Antibody mutations at the surface of a phage tail tube protein

A lysine on a loop of the target, a phage tail tube protein from Enterobacterales, sits where the heavy and light chains of an antibody Fv meet, facing a glutamate from each. Every structure and every verdict on binding here comes from prediction, and none has been measured.

Target sequence: MSGNKHQGTATIRVNGQEYATLEGATFSPSGFEREVVKGAKVYGYREKPREATLDCKFPAGGEGSPAADEINTWTAVTIEFVADTGEVHMMTKAWSSEPASLDGGGDISAKFASATSTRVQ

Starting antibody: VH: QVQLVQSGAEVKKPGSSVKVSCKASGYTDDGYTISWVRQAPGQGLEYLGYIVMYNGRTNYNDKFKGRVTITADKSTSTAYMELSSLRSEDTAVYYCAREVNRDPDGLLDVWGQGTMVTVSS VL: DVVMTQSPLSLPVTLGQPASISCRSSQSLTTRYGVIFLYWFQQRPGQSPRRLIYKASNRDSGVPDRFSGSGSGTDFTLKISRVEAEDVGVYYCMQYLYAPETFGQGTKLEIK

In silico complex, binder last:
Amino acid sequence: MSGNKHQGTATIRVNGQEYATLEGATFSPSGFEREVVKGAKVYGYREKPREATLDCKFPAGGEGSPAADEINTWTAVTIEFVADTGEVHMMTKAWSSEPASLDGGGDISAKFASATSTRVQ
Amino acid sequence: QVQLVQSGAEVKKPGSSVKVSCKASGYTDDGYTISWVRQAPGQGLEYLGYIVMYNGRTNYNDKFKGRVTITADKSTSTAYMELSSLRSEDTAVYYCAREVNRDPDGLLDVWGQGTMVTVSS
Amino acid sequence: DVVMTQSPLSLPVTLGQPASISCRSSQSLTTRYGVIFLYWFQQRPGQSPRRLIYKASNRDSGVPDRFSGSGSGTDFTLKISRVEAEDVGVYYCMQYLYAPETFGQGTKLEIK
């Protein structure tokens, strides 16, 4: 589970539009976590799904950048993440997982999650 | 073997609602998504929305937003689609289909048998 | 919404002859890195849809090798090299790069 974070850039597709993130986006693929089955004794594990996540930024007010309040409405977007290593990962049916915010540097910080991620290259 | 088994055919009056069930079997976890698709007689396929089984997140095609509600009961591995304020145009076969969250090739690869819903006055 | 346009809508074919079904999307379904979000489904009379082809060209398990998919960008094709009686049905293309998922109108294949 640990060590699966990747840095790169992403393209977010929603409502017929594409939005590119700034460099330095951080992606963690989906998977499963083991969860200890508790009782009088600890005897095993079950798998619990772990969401894929993307932490990213967009330039505020830029052509081709979404507004923060627009991002907050996104409940089903398709994300293509390209790692700095050249790997390509897809997040399908992704949602805005935390309110997007404008930082003091003029960037919009956004977070996304999905139940599904797939390495496609 | 994975199967999706749907509830039986229904005949409804305009203005009422219908709730169709989709029971999944052959799964060992809740790492899948159930999508709902309908087909009016002699017509093509139309996507309604989905539910992510492990966390209950839904998304709806805007055409049906406000009339469709998709829910799940994880203890019985069953998804439900409820369509309210029925009109004659809602007469269709309603299908559930799955997506396996961690399998890159698992989009809509298993379908339920379909549930005929007839809306007549 | 991404519009998926199939042609022909009706396809009568002589047994043993090839068939070809076209699907065009209103937006590219091929990403900058060559990933393709185009799928083909078969619906036999009285049955649920069955996935045939995923990601434009990959056959599902149990799908005969007479079925093949090709294409990229906005233009896609499903071919059947030699049509058999069990191939009668309606064929749908589908995209899922952009929510909501959208289907073509369907192509009805019949034996003439």

Residues are numbered sequentially along each chain, not by an antibody numbering scheme. The lysine is target Lys93, and in the starting model it forms salt bridges with heavy Glu99 and light Glu101 while heavy Tyr50 lies against it. The heavy chain also covers target Phe32, Glu51, Trp95 and Ala115, and the light chain spreads over strands bearing target Arg13, Glu80 and Val88. Each mutant is made from, and compared with, the parent sequence, meaning the best design up to that point.

1. Heavy p.Tyr50Pro with light p.Glu101Thr is expected to be a much weaker binder. Both original residues engage target Lys93, the tyrosine by packing and the glutamate by charge. The mutant cannot be placed reliably on the target, so its contacts are unknown. Proline may distort the backbone at the start of CDR-H2, and threonine cannot form a salt bridge, but the two effects cannot be separated here.

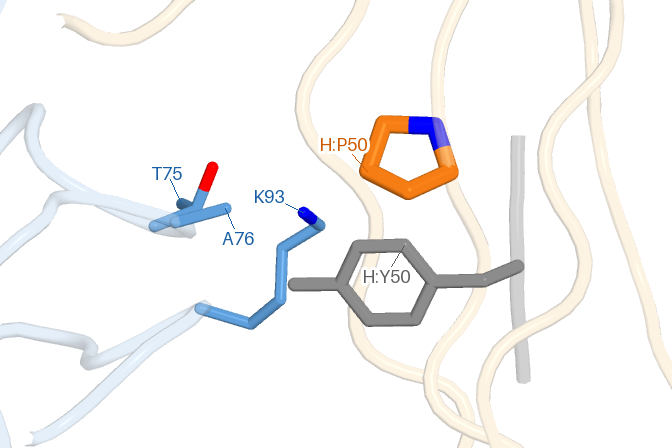
Heavy p.Tyr50Pro, with the old side chain in gray, the new one in orange, and target Thr75, Ala76 and Lys93 in blue. Dashes in these pictures mark polar contacts in a single prediction; the text counts only contacts that most of the models share.

2. Light p.Glu101Asp leaves predicted binding about the same. Aspartate keeps the negative charge but is one methylene shorter, and the salt bridge to target Lys93 fades to a marginal contact. That bridge seems dispensable, perhaps because heavy Glu99 also pairs with the lysine. A tie does not replace the parent sequence.

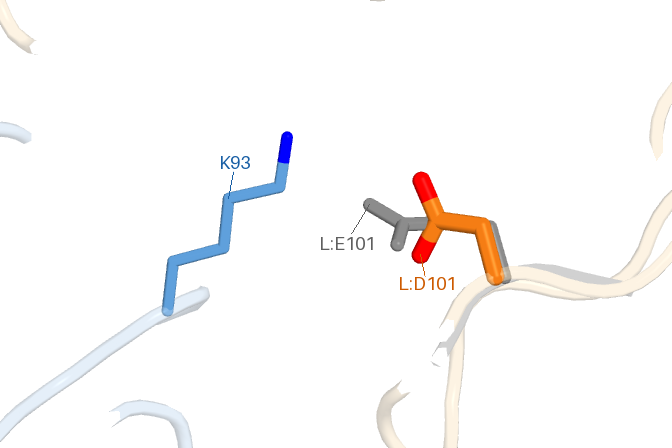
Light p.Glu101Asp beside target Lys93.

3. Combining heavy p.Asp29Ser with light p.Thr31Pro gives a mutant expected to bind about as well as the parent sequence. Heavy Asp29 rests on target Phe32, whereas serine finds no lasting partner. Light Thr31 lies against target Arg13 and Glu80 and hydrogen-bonds to the latter, while proline only grazes these residues and Met90. New hydrogen bonds, from the light Tyr33 backbone to target Glu80 and from light Tyr98 to target Glu18, may offset the losses.

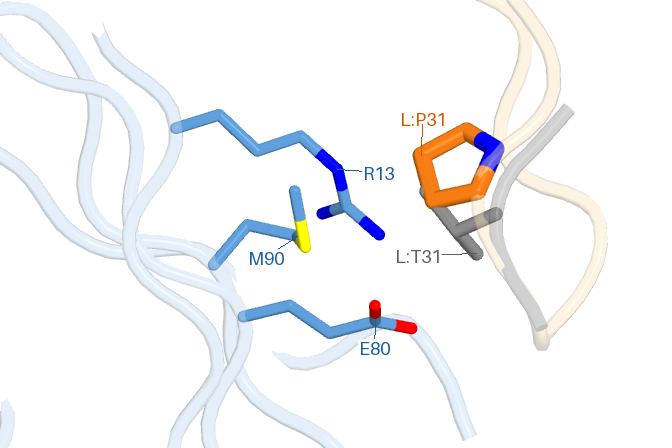
Light p.Thr31Pro with target Arg13, Glu80 and Met90.

4. With light p.Tyr33Ser, little change in binding is expected. This CDR-L1 tyrosine covers target Glu80, Val82 and Val88, and its backbone hydrogen-bonds to Gln121. Serine keeps the Val88 contact and hydrogen-bonds to Glu80. Its neighbours adjust too: light Thr31, Leu97 and Tyr98 leave target Arg13 as light Arg32 moves against it, and light Phe37 and Tyr98 reach target Thr92 and Asn15, respectively. The exchanges appear to balance out.

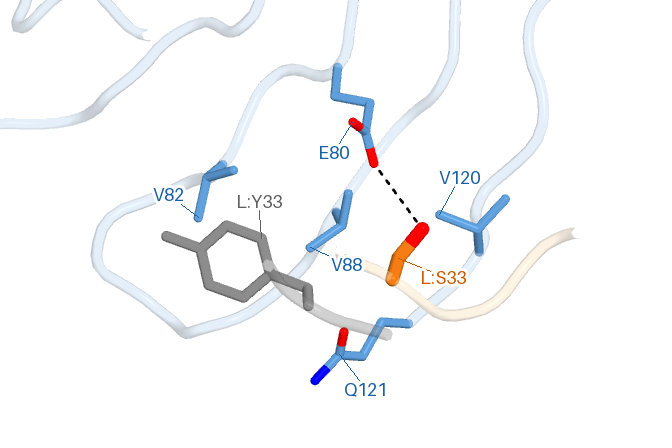
Light p.Tyr33Ser among target Glu80, Val82, Val88, Val120 and Gln121.

5. Light p.Tyr33Phe is predicted to be on a par with the parent sequence. The ring still lies across target Glu80, Val82 and Val88, although the backbone hydrogen bond to Gln121 is no longer seen. Taken with the serine mutant, this suggests that the position has no particular need for tyrosine.

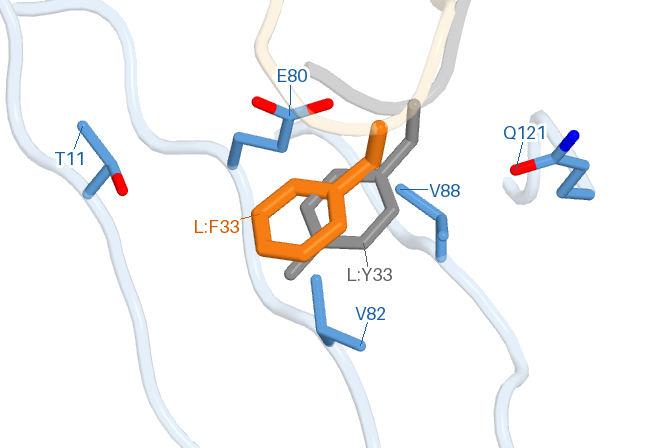
Light p.Tyr33Phe with target Thr11, Glu80, Val82, Val88 and Gln121.

6. A weaker binder is expected from light p.Tyr98Lys. The CDR-L3 tyrosine contacts target Arg13 and Gly16, and lysine retains only Arg13. A flat aromatic ring is a good partner for arginine and for the exposed backbone at a glycine. A flexible, positively charged side chain probably suits this patch less well.

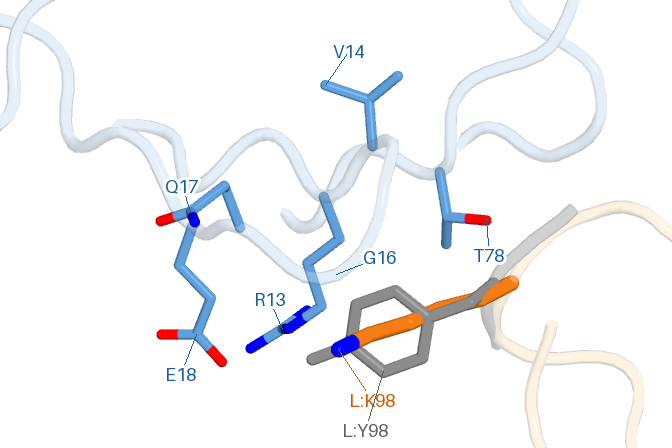
Light p.Tyr98Lys near target Arg13, Val14, Gly16, Gln17, Glu18 and Thr78.

7. Light p.Thr31Arg is expected to make the antibody a weaker binder. Arginine still lies against target Arg13 and Glu80 and replaces threonine's hydrogen bond to Glu80 with a salt bridge, but it also brings its positive charge close to Arg13. Elsewhere, light Tyr33 shifts its packing from target Glu80 to Gln121, and light Ala99 picks up target Asn15 and Val77. Since proline is tolerated here in mutant 3, repulsion or bulk is a likelier cause than the loss of threonine. A new salt bridge has to be judged together with the charges around it.

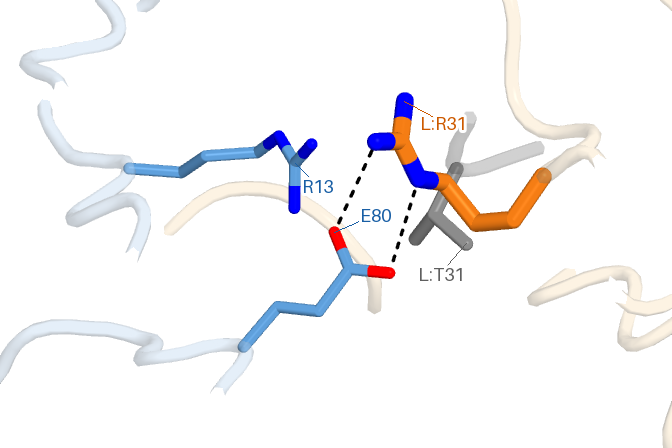
Light p.Thr31Arg with target Arg13 and Glu80.

8. The heavy p.Tyr54Asn mutant is expected to be a weaker binder. From CDR-H2, the tyrosine spans target Pro49, Glu51 and Ala115 and hydrogen-bonds to Glu51. The shorter asparagine merely brushes Ala115, so the likely cost is that this patch is left uncovered. The starting antibody is still the parent sequence.

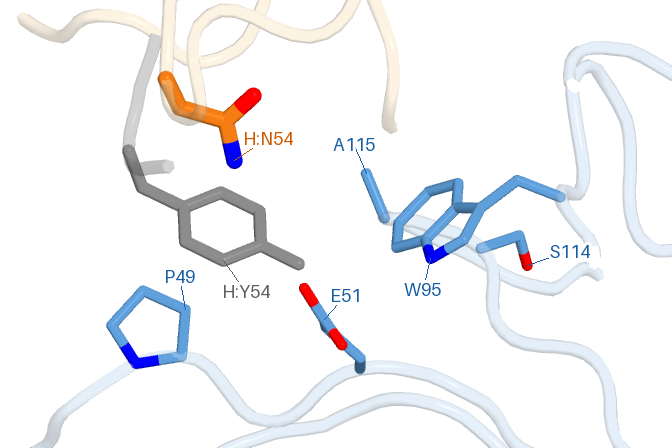
Heavy p.Tyr54Asn facing target Pro49, Glu51, Trp95, Ser114 and Ala115.

9. Heavy p.Val100Asp is expected to give a stronger binder, and this mutant becomes the parent sequence. Neither valine nor aspartate at this CDR-H3 position holds a steady contact with the target. The only contact gained is on the other chain, between light Tyr98 and target Val14. An effect on loop shape is possible, but the contacts do not explain the result.

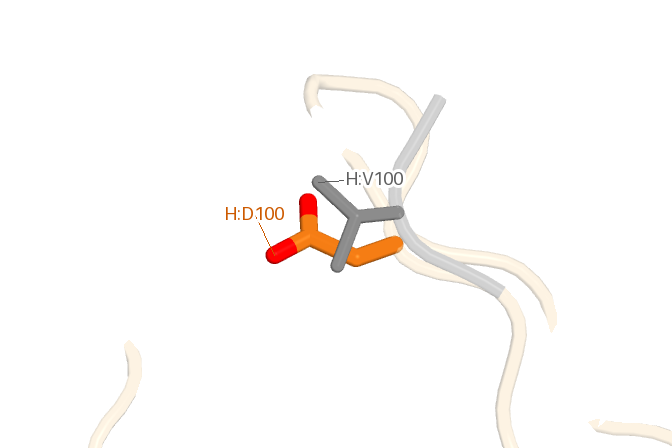
Heavy p.Val100Asp, with no target residue near enough to be drawn.

10. Adding light p.Tyr96Ser yields what is expected to be a stronger binder, so the mutation is carried forward. Although this CDR-L3 tyrosine meets target Thr92 in the starting model, in the current parent sequence it only skims target Thr78, as does serine. Removing a bulky ring might let nearby loops settle, but the contacts offer no clear reason.

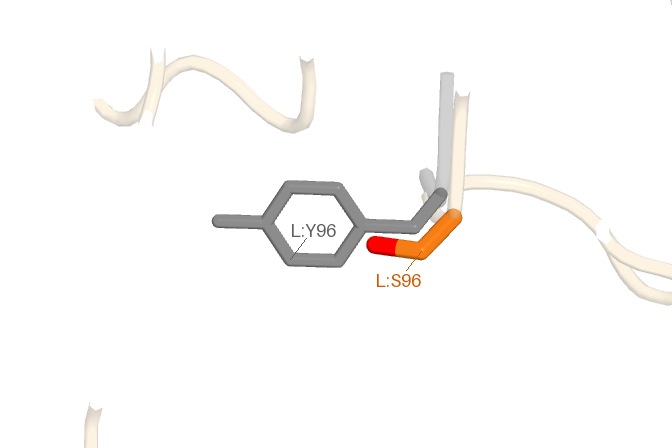
Light p.Tyr96Ser, shown without target residues because none is close enough to draw.

11. Heavy p.Asp29His makes no appreciable difference to predicted binding. In the current parent sequence, this CDR-H1 aspartate sits near the like charge of target Glu47. Histidine removes that pairing but makes no stable contact of its own. The repulsion is probably mild, as it often is where water can screen the charges.

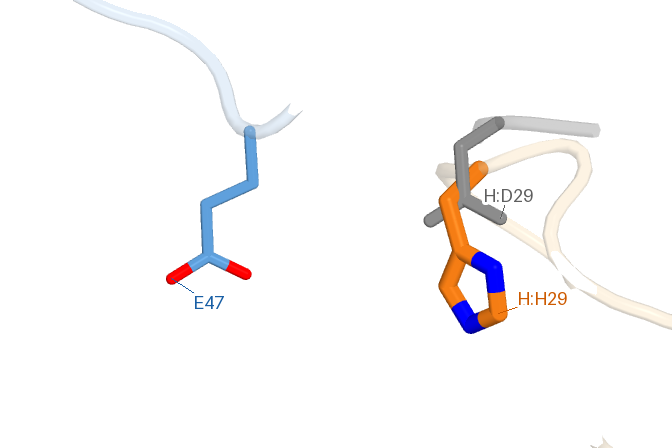
Heavy p.Asp29His near target Glu47.

12. With heavy p.Val52Ile and heavy p.Asn55Tyr together, the antibody is expected to be a stronger binder, and both enter the parent sequence. Before the change, heavy Val52 has only a glancing contact with target Ala115, as does heavy Asn55 with target Glu51 and Trp95. Isoleucine now presses on Trp95, while the new tyrosine lies against Glu51, Trp95 and Ala115 and hydrogen-bonds to the Glu51 backbone. Heavy Tyr54 gives up its own hold on Glu51 and Ala115, heavy Thr33 meets target Lys93, and heavy Tyr50 gains a hydrogen bond to the backbone of target Thr75. The larger side chains plausibly fill the space beside Trp95 better, though neither mutation can be credited alone.

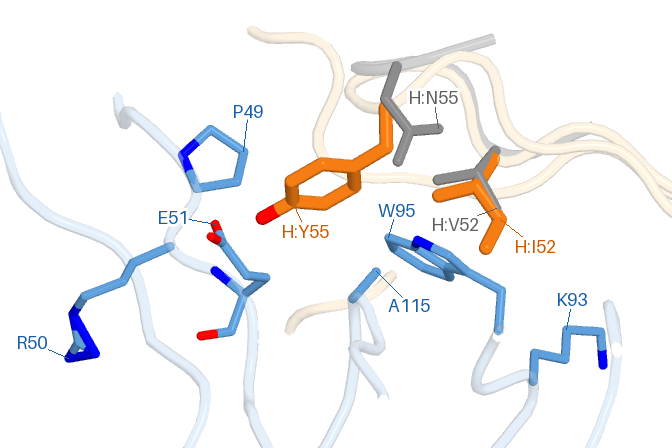
Heavy p.Val52Ile and p.Asn55Tyr with target Pro49, Arg50, Glu51, Lys93, Trp95 and Ala115.

13. Predicted binding holds steady with light p.Gln27Ser. The glutamine hydrogen-bonds to the backbone of target Gly16, whereas serine makes no persistent contact. The bond may be worth little because a flexible side chain must give up both motion and water to form it.

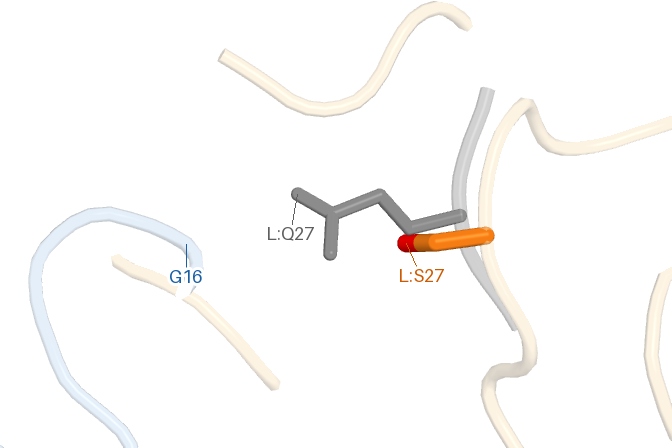
Light p.Gln27Ser beside target Gly16.

14. Heavy p.Tyr50His is expected to bind much like the parent sequence. Histidine loses the hydrogen bond to the target Thr75 backbone and the contact with Ala76, but stays against Lys93. A ring beside that lysine may be enough at this position.

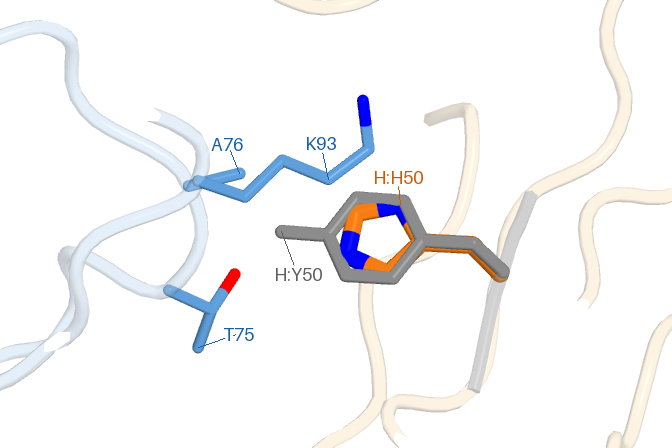
Heavy p.Tyr50His with target Thr75, Ala76 and Lys93.

The best design overall is mutant 12, which carries heavy p.Val52Ile, p.Asn55Tyr and p.Val100Asp along with light p.Tyr96Ser. It is expected to be a much stronger binder than the starting antibody, and its interface is modelled with confidence.

Final antibody: VH: QVQLVQSGAEVKKPGSSVKVSCKASGYTDDGYTISWVRQAPGQGLEYLGYIIMYYGRTNYNDKFKGRVTITADKSTSTAYMELSSLRSEDTAVYYCAREDNRDPDGLLDVWGQGTMVTVSS VL: DVVMTQSPLSLPVTLGQPASISCRSSQSLTTRYGVIFLYWFQQRPGQSPRRLIYKASNRDSGVPDRFSGSGSGTDFTLKISRVEAEDVGVYYCMQSLYAPETFGQGTKLEIK

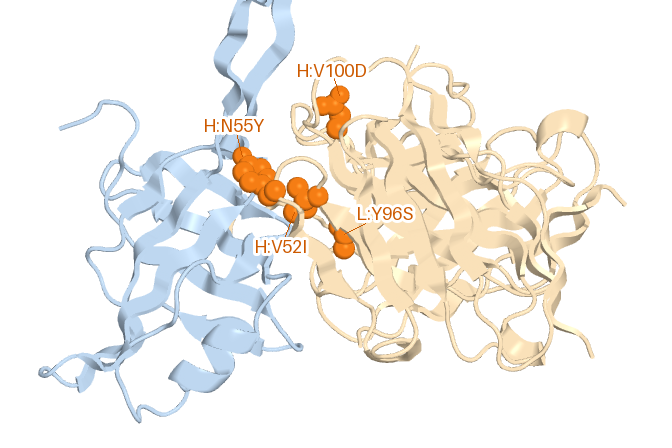
The whole final complex, with the target in pale blue, the antibody in pale orange, and side chains that differ from the start as orange spheres.

Against this target, the predictions favor a ring and negative charge around Lys93. Tyrosine or histidine serves at heavy 50, alongside heavy Glu99 and either glutamate or aspartate at light 101. Over target Pro49, Glu51, Trp95 and Ala115 they favor large CDR-H2 side chains, namely heavy Tyr54 and the pair Ile52 and Tyr55. Near target Arg13 they prefer uncharged residues, with threonine at light 31 and tyrosine at light 98. Aspartate at heavy 100 and serine at light 96 are also favored, for reasons the contacts leave open.

Other parts of the modelled interface are never varied, so their requirements are untested. These include heavy Asn101 and Arg102 against target Phe32, the salt bridge from that arginine to target Glu47, and light Phe37 and Leu97 against target Thr78. Heavy 29, light 27 and light 33 accept the replacements tried. The predictions argue against adding positive charge at light 31 or 98, shortening heavy Tyr54 to asparagine, and combining proline at heavy 50 with threonine at light 101.